# Designing a minibinder against adenylosuccinate lyase

This site on *Sphingobacterium* adenylosuccinate lyase poses a chemical problem: charged glutamates, which are at home in water, lie among aromatic and aliphatic side chains that tend to avoid it. A 66-residue helical binder has to accommodate both.

Target sequence: MDNQRFQTISEALYQYGASDLNKDILKHISIDELICVSTSTENQRAAFRAAWALEHILLSSVDLLHRYQKQIATLYITTTNWSVLRSISKLLLELHKASKKGLDLPDEDNEEKLLEKTFQLLADTNCPIAVRCNAYDILLAFVVKHPWLAHELRIQIQFDLEKKNTPALSSRGLRILKKLKD

Starting binder sequence: SKEIERVTQTVLDIKASGAMSDRELRRYGFRDFMRLIMSYARQGETELAQQAWDARRRVKALVFDN

Predicted structure:
């Protein structure tokens, strides 16, 4: 993407409020362009705003989300921006939910990289609560294929709750711990 | 570290013996690496956790890169 187009997209995104984050954005800015801006390490604010737009647009259309599943998985694996991770982890969770309905999951190579990334996030003490909670649910979604994850996920949730118990962490964590008993 | 070397050799032995198929290795064969990494992270051993991640990556390349 050229620098002028990047700046034009960024300026538009800065003006959008929550009610503007819908498919009408696609009349002016493509999903591919939003993904490109979301990868920016130099402009973390623009990256956040682009990922936030992606979140709303793609959660509103499972067909679009599925079409871009490889790019979403790549963004989750590669980004170090916590705000982008919050939005993209929600999209990844939606992709995993859809797998119960016959939609495709990332291929085996991407699955392994997703698991590795998710463990890296949980090992990072700077991981925000929202991202951490989504990471728990991502690991839980993989327990069927990887039963050994159940034990490690339980230990990690119990450790995190002992270190810092917040309403959000407790609500998500305790619900998952109940499911892991079985 | 001694634990990283032990976990590494265990995975290599499993691959060499054929005790697990490649599919089984992908699902179960690296669980001890993950447990060790997370244990190091919880103990604040950031450098050891990174060394264990690197070792896991190298072992996976060796056992699946054929």
């Amino acid at each position: 993407m050229d620098n002028q187009r990047f700046q034009t997209i960024s300026e538009a995104l800065y003006q959008y409020g929550a009610s503007d984050l819908n498919k009408d954005i696609l009349k002016h800015i493509s999903i591919d362009e939003l993904i490109c801006v979301s990868t920016s390490t130099e402009n973390q604010r623009a990256a956040f705003r682009a990922a936030w737009a992606l979140e709303h647009i793609l959660l509103s259309s499972v067909d679009l989300l599925h079409r871009y599943q490889k790019q979403i998985a790549t963004l989750y694996i590669t980004t170090t921006n916590w705000s982008v991770l919050r939005s993209i982890s929600k999209l990844l969770l939606e992709l995993h939910k859809a797998s119960k309905k016959g939609l495709d999951l990332p291929d085996e190579d991407n699955e392994e990289k997703l698991l590795e990334k998710t463990f890296q996030l949980l090992a990072d003490t700077n991981c925000p609560i929202a991202v951490r909670c989504n990471a728990y649910d991502i690991l839980l979604a993989f327990v069927v294929k990887h039963p050994w994850l159940a034990h490690e996920l339980r230990i990690q949730i119990q450790f995190d709750l002992e270190k810092k118990n917040t309403p959000a962490l407790s609500s998500r964590g305790l619900r998952i711990l109940k499911k892991l008993k079985d | 570290s001694k634990e990283i070397e032990r976990v590494t050799q265990t995975v290599l032995d499993i691959k060499a013996s054929g005790a697990m198929s490649d599919r089984e290795l992908r699902r179960y064969g690296f669980r001890d690496f993950m447990r060790l990494i997370m244990s190091y992270a919880r103990q604040g051993e950031t450098e050891l956790a990174q060394q264990a991640w690197d070792a896991r990556r190298r072992v996976k390349a060796l056992v699946f890169d054929n």

All structures and outcomes here are computed predictions, with no binding measured. Each trial makes one substitution in the current lead, initially the starting binder, and is judged against that lead.

## Trial 1

Problem: Binder Arg26, in helix 2, forms a salt bridge with target Glu112. What follows from changing arginine 26 to tyrosine?

Solution: The modelled interaction gets weaker, and the substitution is dropped. The variant has no reliable pose, so its contacts are unknown. A bulky, neutral ring may sit poorly at this acidic spot.

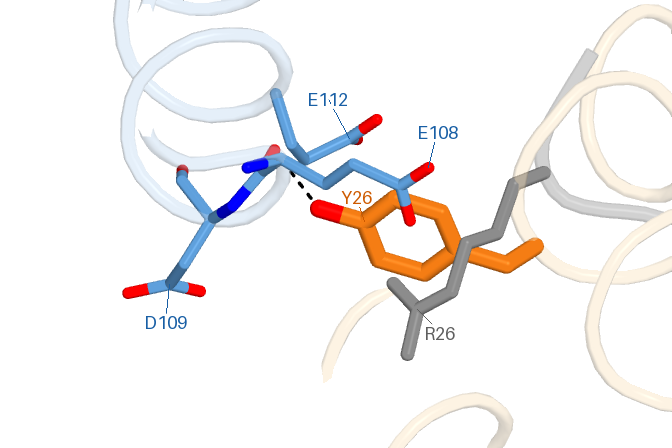
Arginine 26 (gray) to tyrosine (orange), with target Glu108, Asp109 and Glu112 (blue). Only one of the repeated predictions is pictured each time, with dashes for its possible hydrogen bonds; a bond that most other predictions lack is treated as absent in the text.

## Trial 2

Problem: Binder Tyr28, in helix 2, rests against target Pro147. What does tyrosine 28 to phenylalanine do?

Solution: Predicted affinity holds steady, so Tyr28 stays. Phenylalanine only grazes target Pro147 and Trp148, and binder Lys60 stops packing against target Glu112. The hydroxyl seems to contribute little.

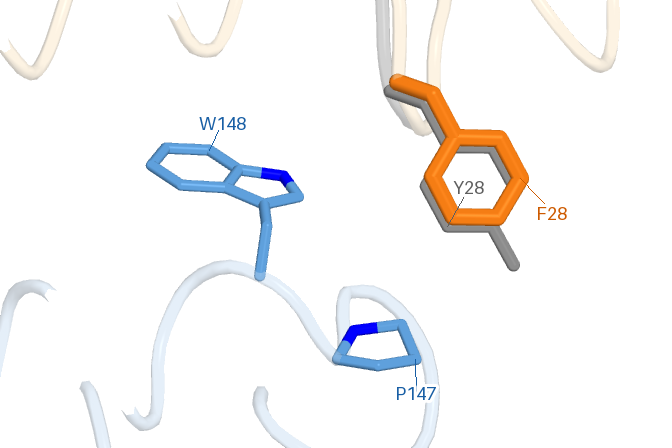
Tyrosine 28 to phenylalanine, with target Pro147 and Trp148.

## Trial 3

Problem: From helix 2, binder Met38 contacts target Phe119, Leu122, Ala123, Glu152 and Gln156. How does methionine 38 to leucine fare?

Solution: The modelled interaction is about as strong, and Met38 remains. Leucine keeps these neighbours except Gln156, while binder Lys60 loses its packing on target Glu112. Either nonpolar side chain apparently suits this largely hydrophobic patch.

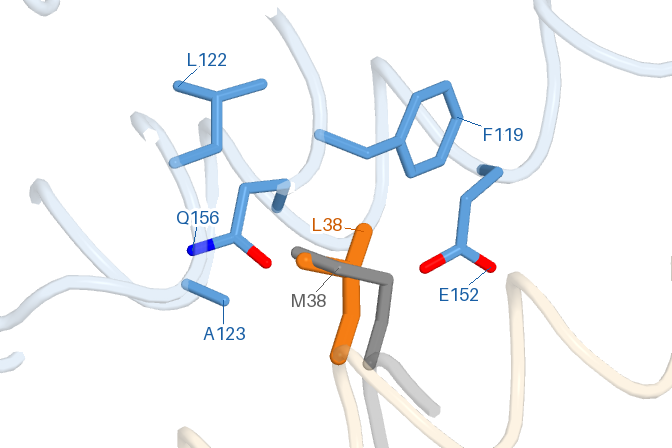
Methionine 38 to leucine, with target Phe119, Leu122, Ala123, Glu152 and Gln156.

## Trial 4

Problem: Binder Arg26 pairs with target Glu112. What is the effect of arginine 26 to alanine?

Solution: Little change in affinity is expected, and the current lead stands. The pose is uncertain, which calls for caution. Still, alanine cannot form a salt bridge either, so losing it probably does not explain tyrosine's result by itself.

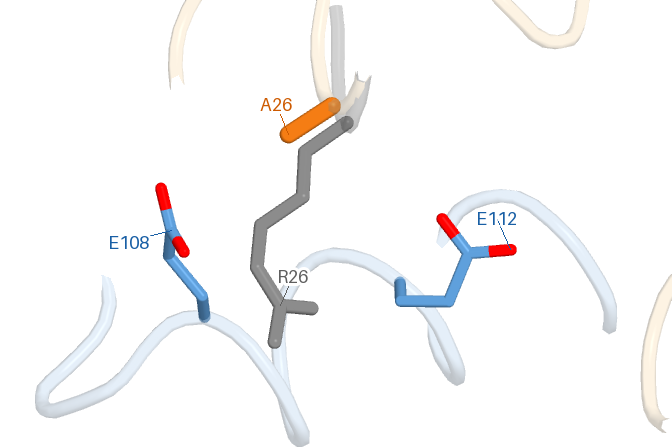
Arginine 26 to alanine, with target Glu108 and Glu112.

## Trial 5

Problem: Binder Met38 lies against target Phe119, Leu122 and Ala123, with Glu152 alongside. What comes of methionine 38 to arginine?

Solution: This is expected to reduce affinity and is discarded. No dependable pose emerges. Since leucine is tolerated, the likely cost is stripping water from a charge in nonpolar surroundings, despite the nearby glutamate.

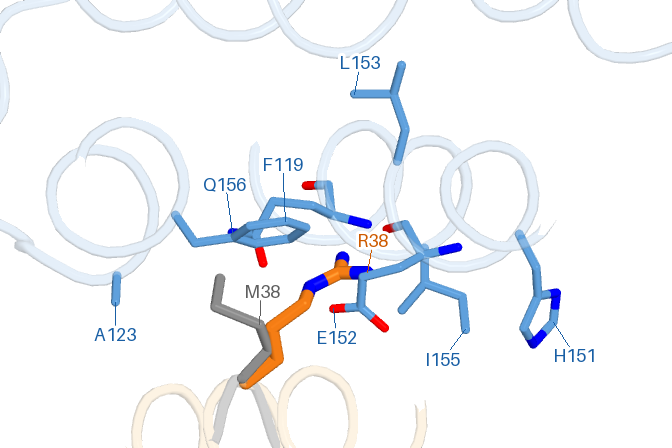
Methionine 38 to arginine, overlaid on the earlier design's pose, with target residues including Phe119, Ala123 and Glu152.

## Trial 6

Problem: Binder Arg27, in helix 2, leans on the target's loop residue His146 and makes a backbone hydrogen bond with Trp148. What happens with arginine 27 to glutamate?

Solution: Modelled binding weakens, so Arg27 stays. The variant cannot be placed with confidence. Glutamate may pack less well on the histidine, and its charge may be unwelcome on an acidic surface.

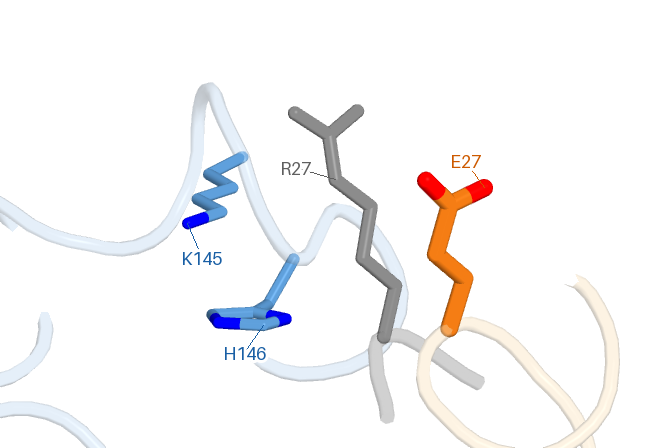
Arginine 27 to glutamate, with target Lys145 and His146.

## Trial 7

Problem: Binder Met34, in helix 2, touches target Phe119 and Trp148. What does methionine 34 to phenylalanine bring?

Solution: It is expected to enhance affinity greatly, and the variant becomes the current lead. Phe34 keeps those contacts and reaches target Glu116, although binder Arg57 loses its salt bridge to that residue. A rigid ring plausibly fills the space beside the target's aromatics more fully.

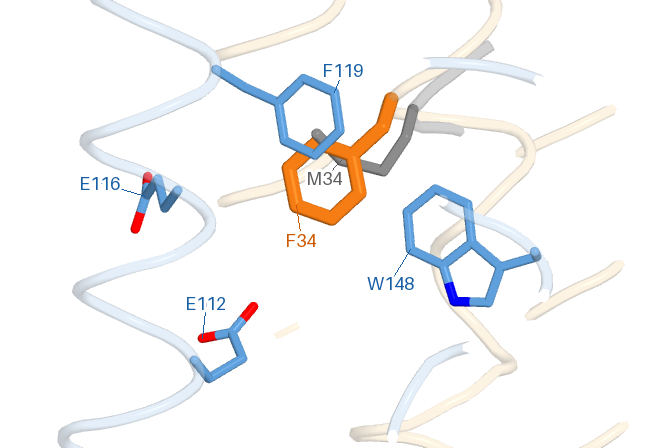
Methionine 34 to phenylalanine, with target Glu112, Glu116, Phe119 and Trp148.

## Trial 8

Problem: Binder Trp53, in helix 3, covers target Glu116, Phe119 and Gln120. How does tryptophan 53 to tyrosine compare?

Solution: The modelled interaction gets much weaker, and Trp53 is retained. With no trustworthy pose, the reason is tentative: tyrosine's smaller ring may cover too little of the target helix.

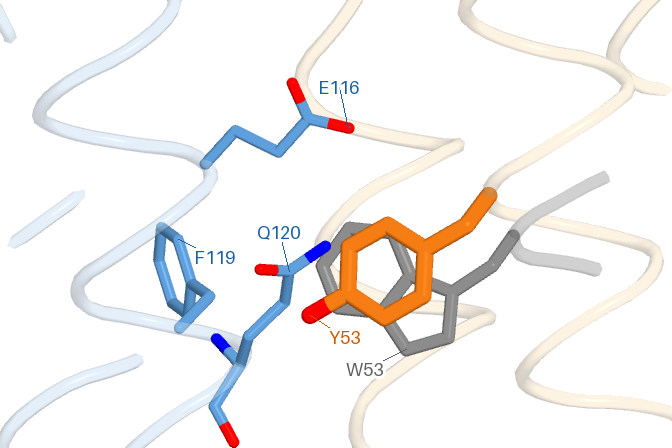
Tryptophan 53 to tyrosine, with target Glu116, Phe119 and Gln120.

## Trial 9

Problem: In the current lead, binder Arg56 in helix 3 forms salt bridges with target Glu112 and Glu116. What results from arginine 56 to tyrosine?

Solution: The modelled interaction gets much stronger, and Tyr56 joins Phe34 in the current lead. Tyrosine hydrogen-bonds to Glu116 and packs against it, while binder Lys60 loses its packing on Glu112. Exposed salt bridges compete with water, so a ring offering both cover and a hydrogen bond may be worth more.

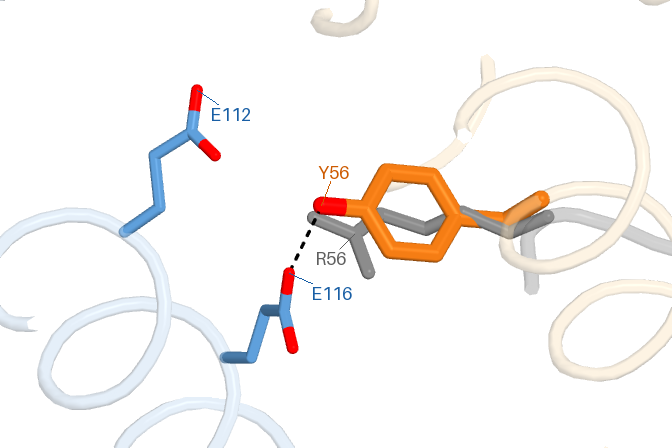
Arginine 56 to tyrosine, with target Glu112 and Glu116.

## Trial 10

Problem: Binder Arg23, early in helix 2, now makes a salt bridge with target Glu108. What does arginine 23 to asparagine do?

Solution: Expected affinity is essentially unchanged, and Arg23 stays. The shorter, neutral asparagine makes no lasting target contact, suggesting that this salt bridge adds little.

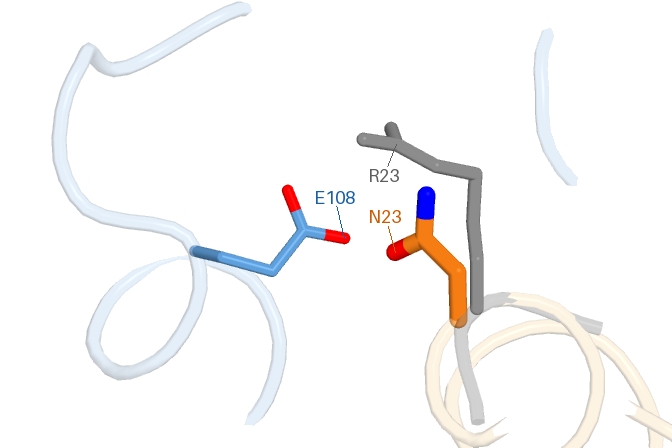
Arginine 23 to asparagine, with target Glu108.

## Trial 11

Problem: Binder Phe34 sits against target Glu116, Phe119 and Trp148. What follows from phenylalanine 34 to tryptophan?

Solution: A large drop in affinity is predicted, so Phe34 remains. Tryptophan adds target Leu115 to those contacts, and binder Arg42 gains target Ile155, but binder Arg27 loses its backbone hydrogen bond with Trp148. The larger ring may nudge helix 2 out of position, at a cost the extra contacts cannot repay.

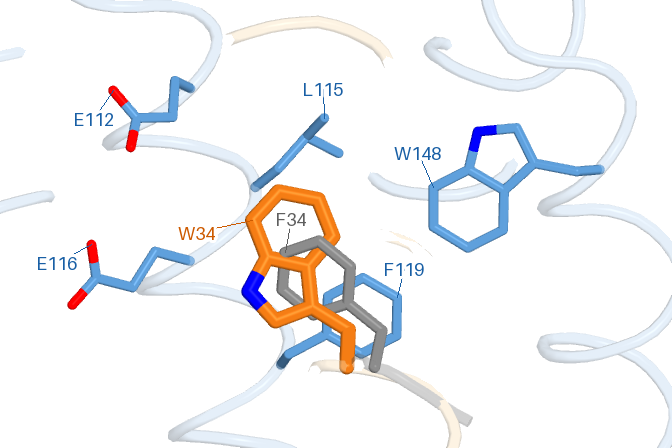
Phenylalanine 34 to tryptophan, with target Glu112, Leu115, Glu116, Phe119 and Trp148.

## Trial 12

Problem: Binder Ala61, in helix 3, has no persistent contact with the target. What is the effect of alanine 61 to lysine?

Solution: This is expected to enhance affinity, and Lys61 enters the current lead. Lysine makes no stable contact either, though binder Arg42 gains packing on target Gln156. The contacts do not clearly explain the gain; long-range attraction to the acidic surface is one possibility.

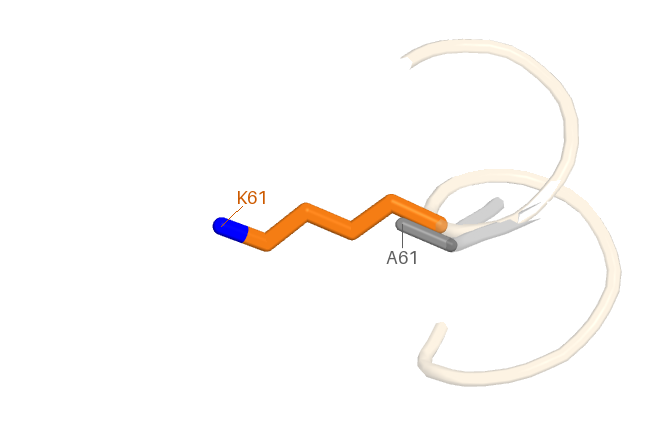
Alanine 61 to lysine, with no target residue near enough to draw.

## Trial 13

Problem: Binder Arg57, in helix 3, now only brushes target Gln120. How does arginine 57 to glutamine fare?

Solution: Modelled binding neither strengthens nor weakens appreciably, and Arg57 is kept. Glutamine skims target Glu116, and binder Lys60 regains packing on target Glu112. Position 57 appears peripheral in this design.

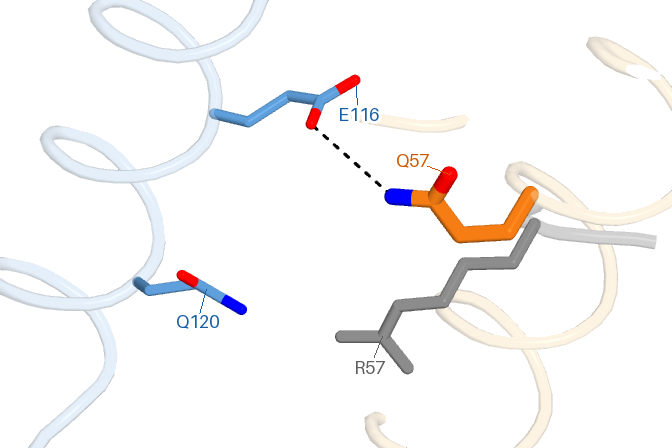
Arginine 57 to glutamine, with target Glu116 and Gln120.

## Trial 14

Problem: Binder Arg23 pairs with target Glu108. What happens with arginine 23 to glutamate?

Solution: The substitution is expected to reduce affinity and is set aside. Glu23 has no sustained target contact, and predicted binding suffers even though binder Arg27 is no longer near the like-charged target Lys145. Because neutral asparagine is tolerated, repulsion from Glu108 is a likelier cause than the missing salt bridge.

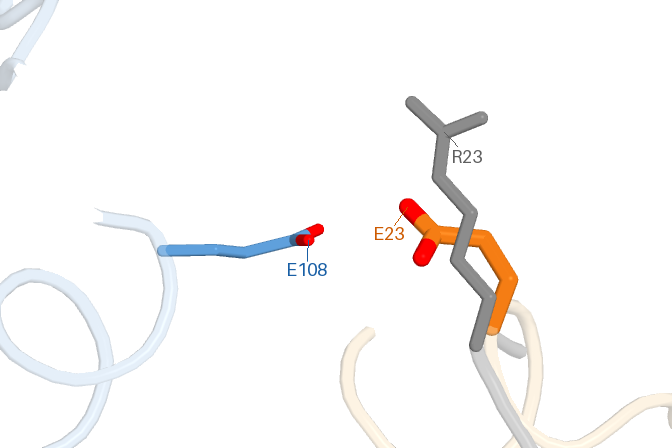
Arginine 23 to glutamate, with target Glu108.

## Trial 15

Problem: Binder Arg42, late in helix 2, forms a salt bridge with target Glu152, hydrogen-bonds to Gln156, and packs against Gln156 and Phe159. What comes of arginine 42 to tryptophan?

Solution: The modelled interaction gets far weaker, so Arg42 stays. Tryptophan lies against target Phe159, Asp160 and Lys163, giving up arginine's polar bonds. Binder Arg35 takes over pairing with Glu152 and binder Met38 touches Gln156, but these apparently cannot replace arginine's combination of charge, hydrogen bonding and packing.

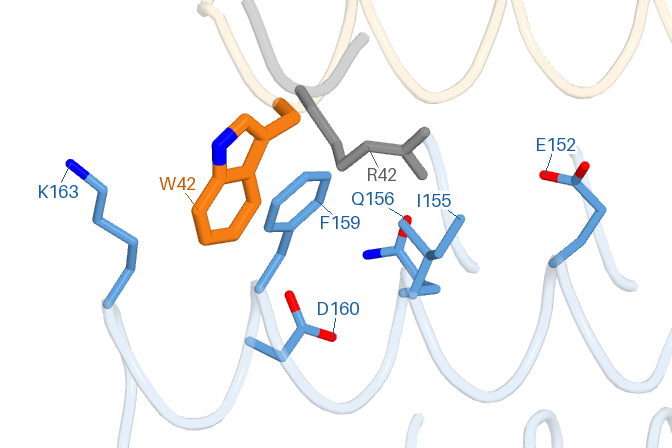
Arginine 42 to tryptophan, with target residues including Glu152, Gln156, Phe159, Asp160 and Lys163.

## Trial 16

Problem: Binder Phe34 contacts target Glu116, Phe119 and Trp148. With Tyr56 and Lys61 present, what does phenylalanine 34 to methionine do?

Solution: Predicted affinity stays about level, and the current lead keeps Phe34. Methionine touches only Phe119, and binder Tyr56 loses its hydrogen bond to Glu116. These losses leave the even result unexplained, but phenylalanine's earlier advantage seems to depend on the rest of the binder.

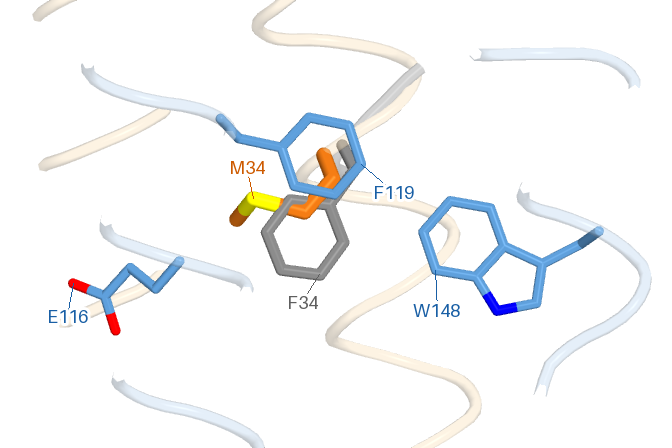
Phenylalanine 34 to methionine, with target Glu116, Phe119 and Trp148.

## What this target wants from a binder

The best design carries methionine 34 to phenylalanine, arginine 56 to tyrosine and alanine 61 to lysine. Its interface is modelled with confidence, and it is predicted to bind far more strongly than the starting binder.

Final binder sequence: SKEIERVTQTVLDIKASGAMSDRELRRYGFRDFFRLIMSYARQGETELAQQAWDAYRRVKKLVFDN

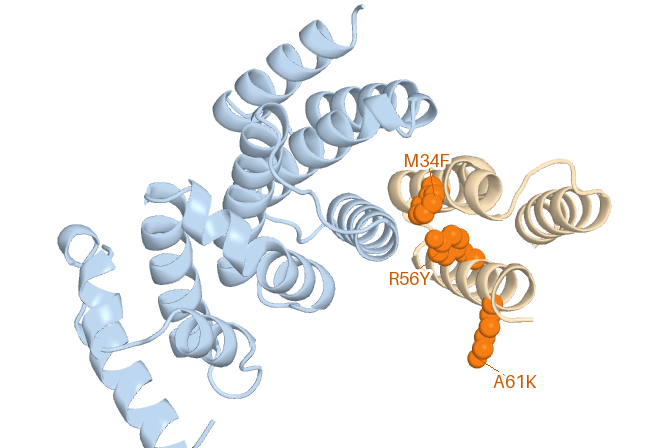
The final complex, with the target pale blue, the binder pale orange and the substituted side chains as orange spheres.

The predictions favor a nonpolar centre around target Phe119, built from binder positions 34, 38 and 53. Position 34 suits phenylalanine, although methionine matches it in the final background. Position 38 takes methionine or leucine, and 53 prefers tryptophan.

Around that centre, they favor binder Tyr56 against target Glu116, Arg42 at target Glu152 and Gln156, and Arg27 at target His146 and Glu108. Lysine at binder position 61 helps for unclear reasons, while 23, 28 and 57 tolerate the neutral replacements tried.

The predictions argue against glutamate at binder positions 23 and 27, arginine at 38, tryptophan at 34 and 42, and tyrosine at 26 and 53, though several of these verdicts come without a reliable pose.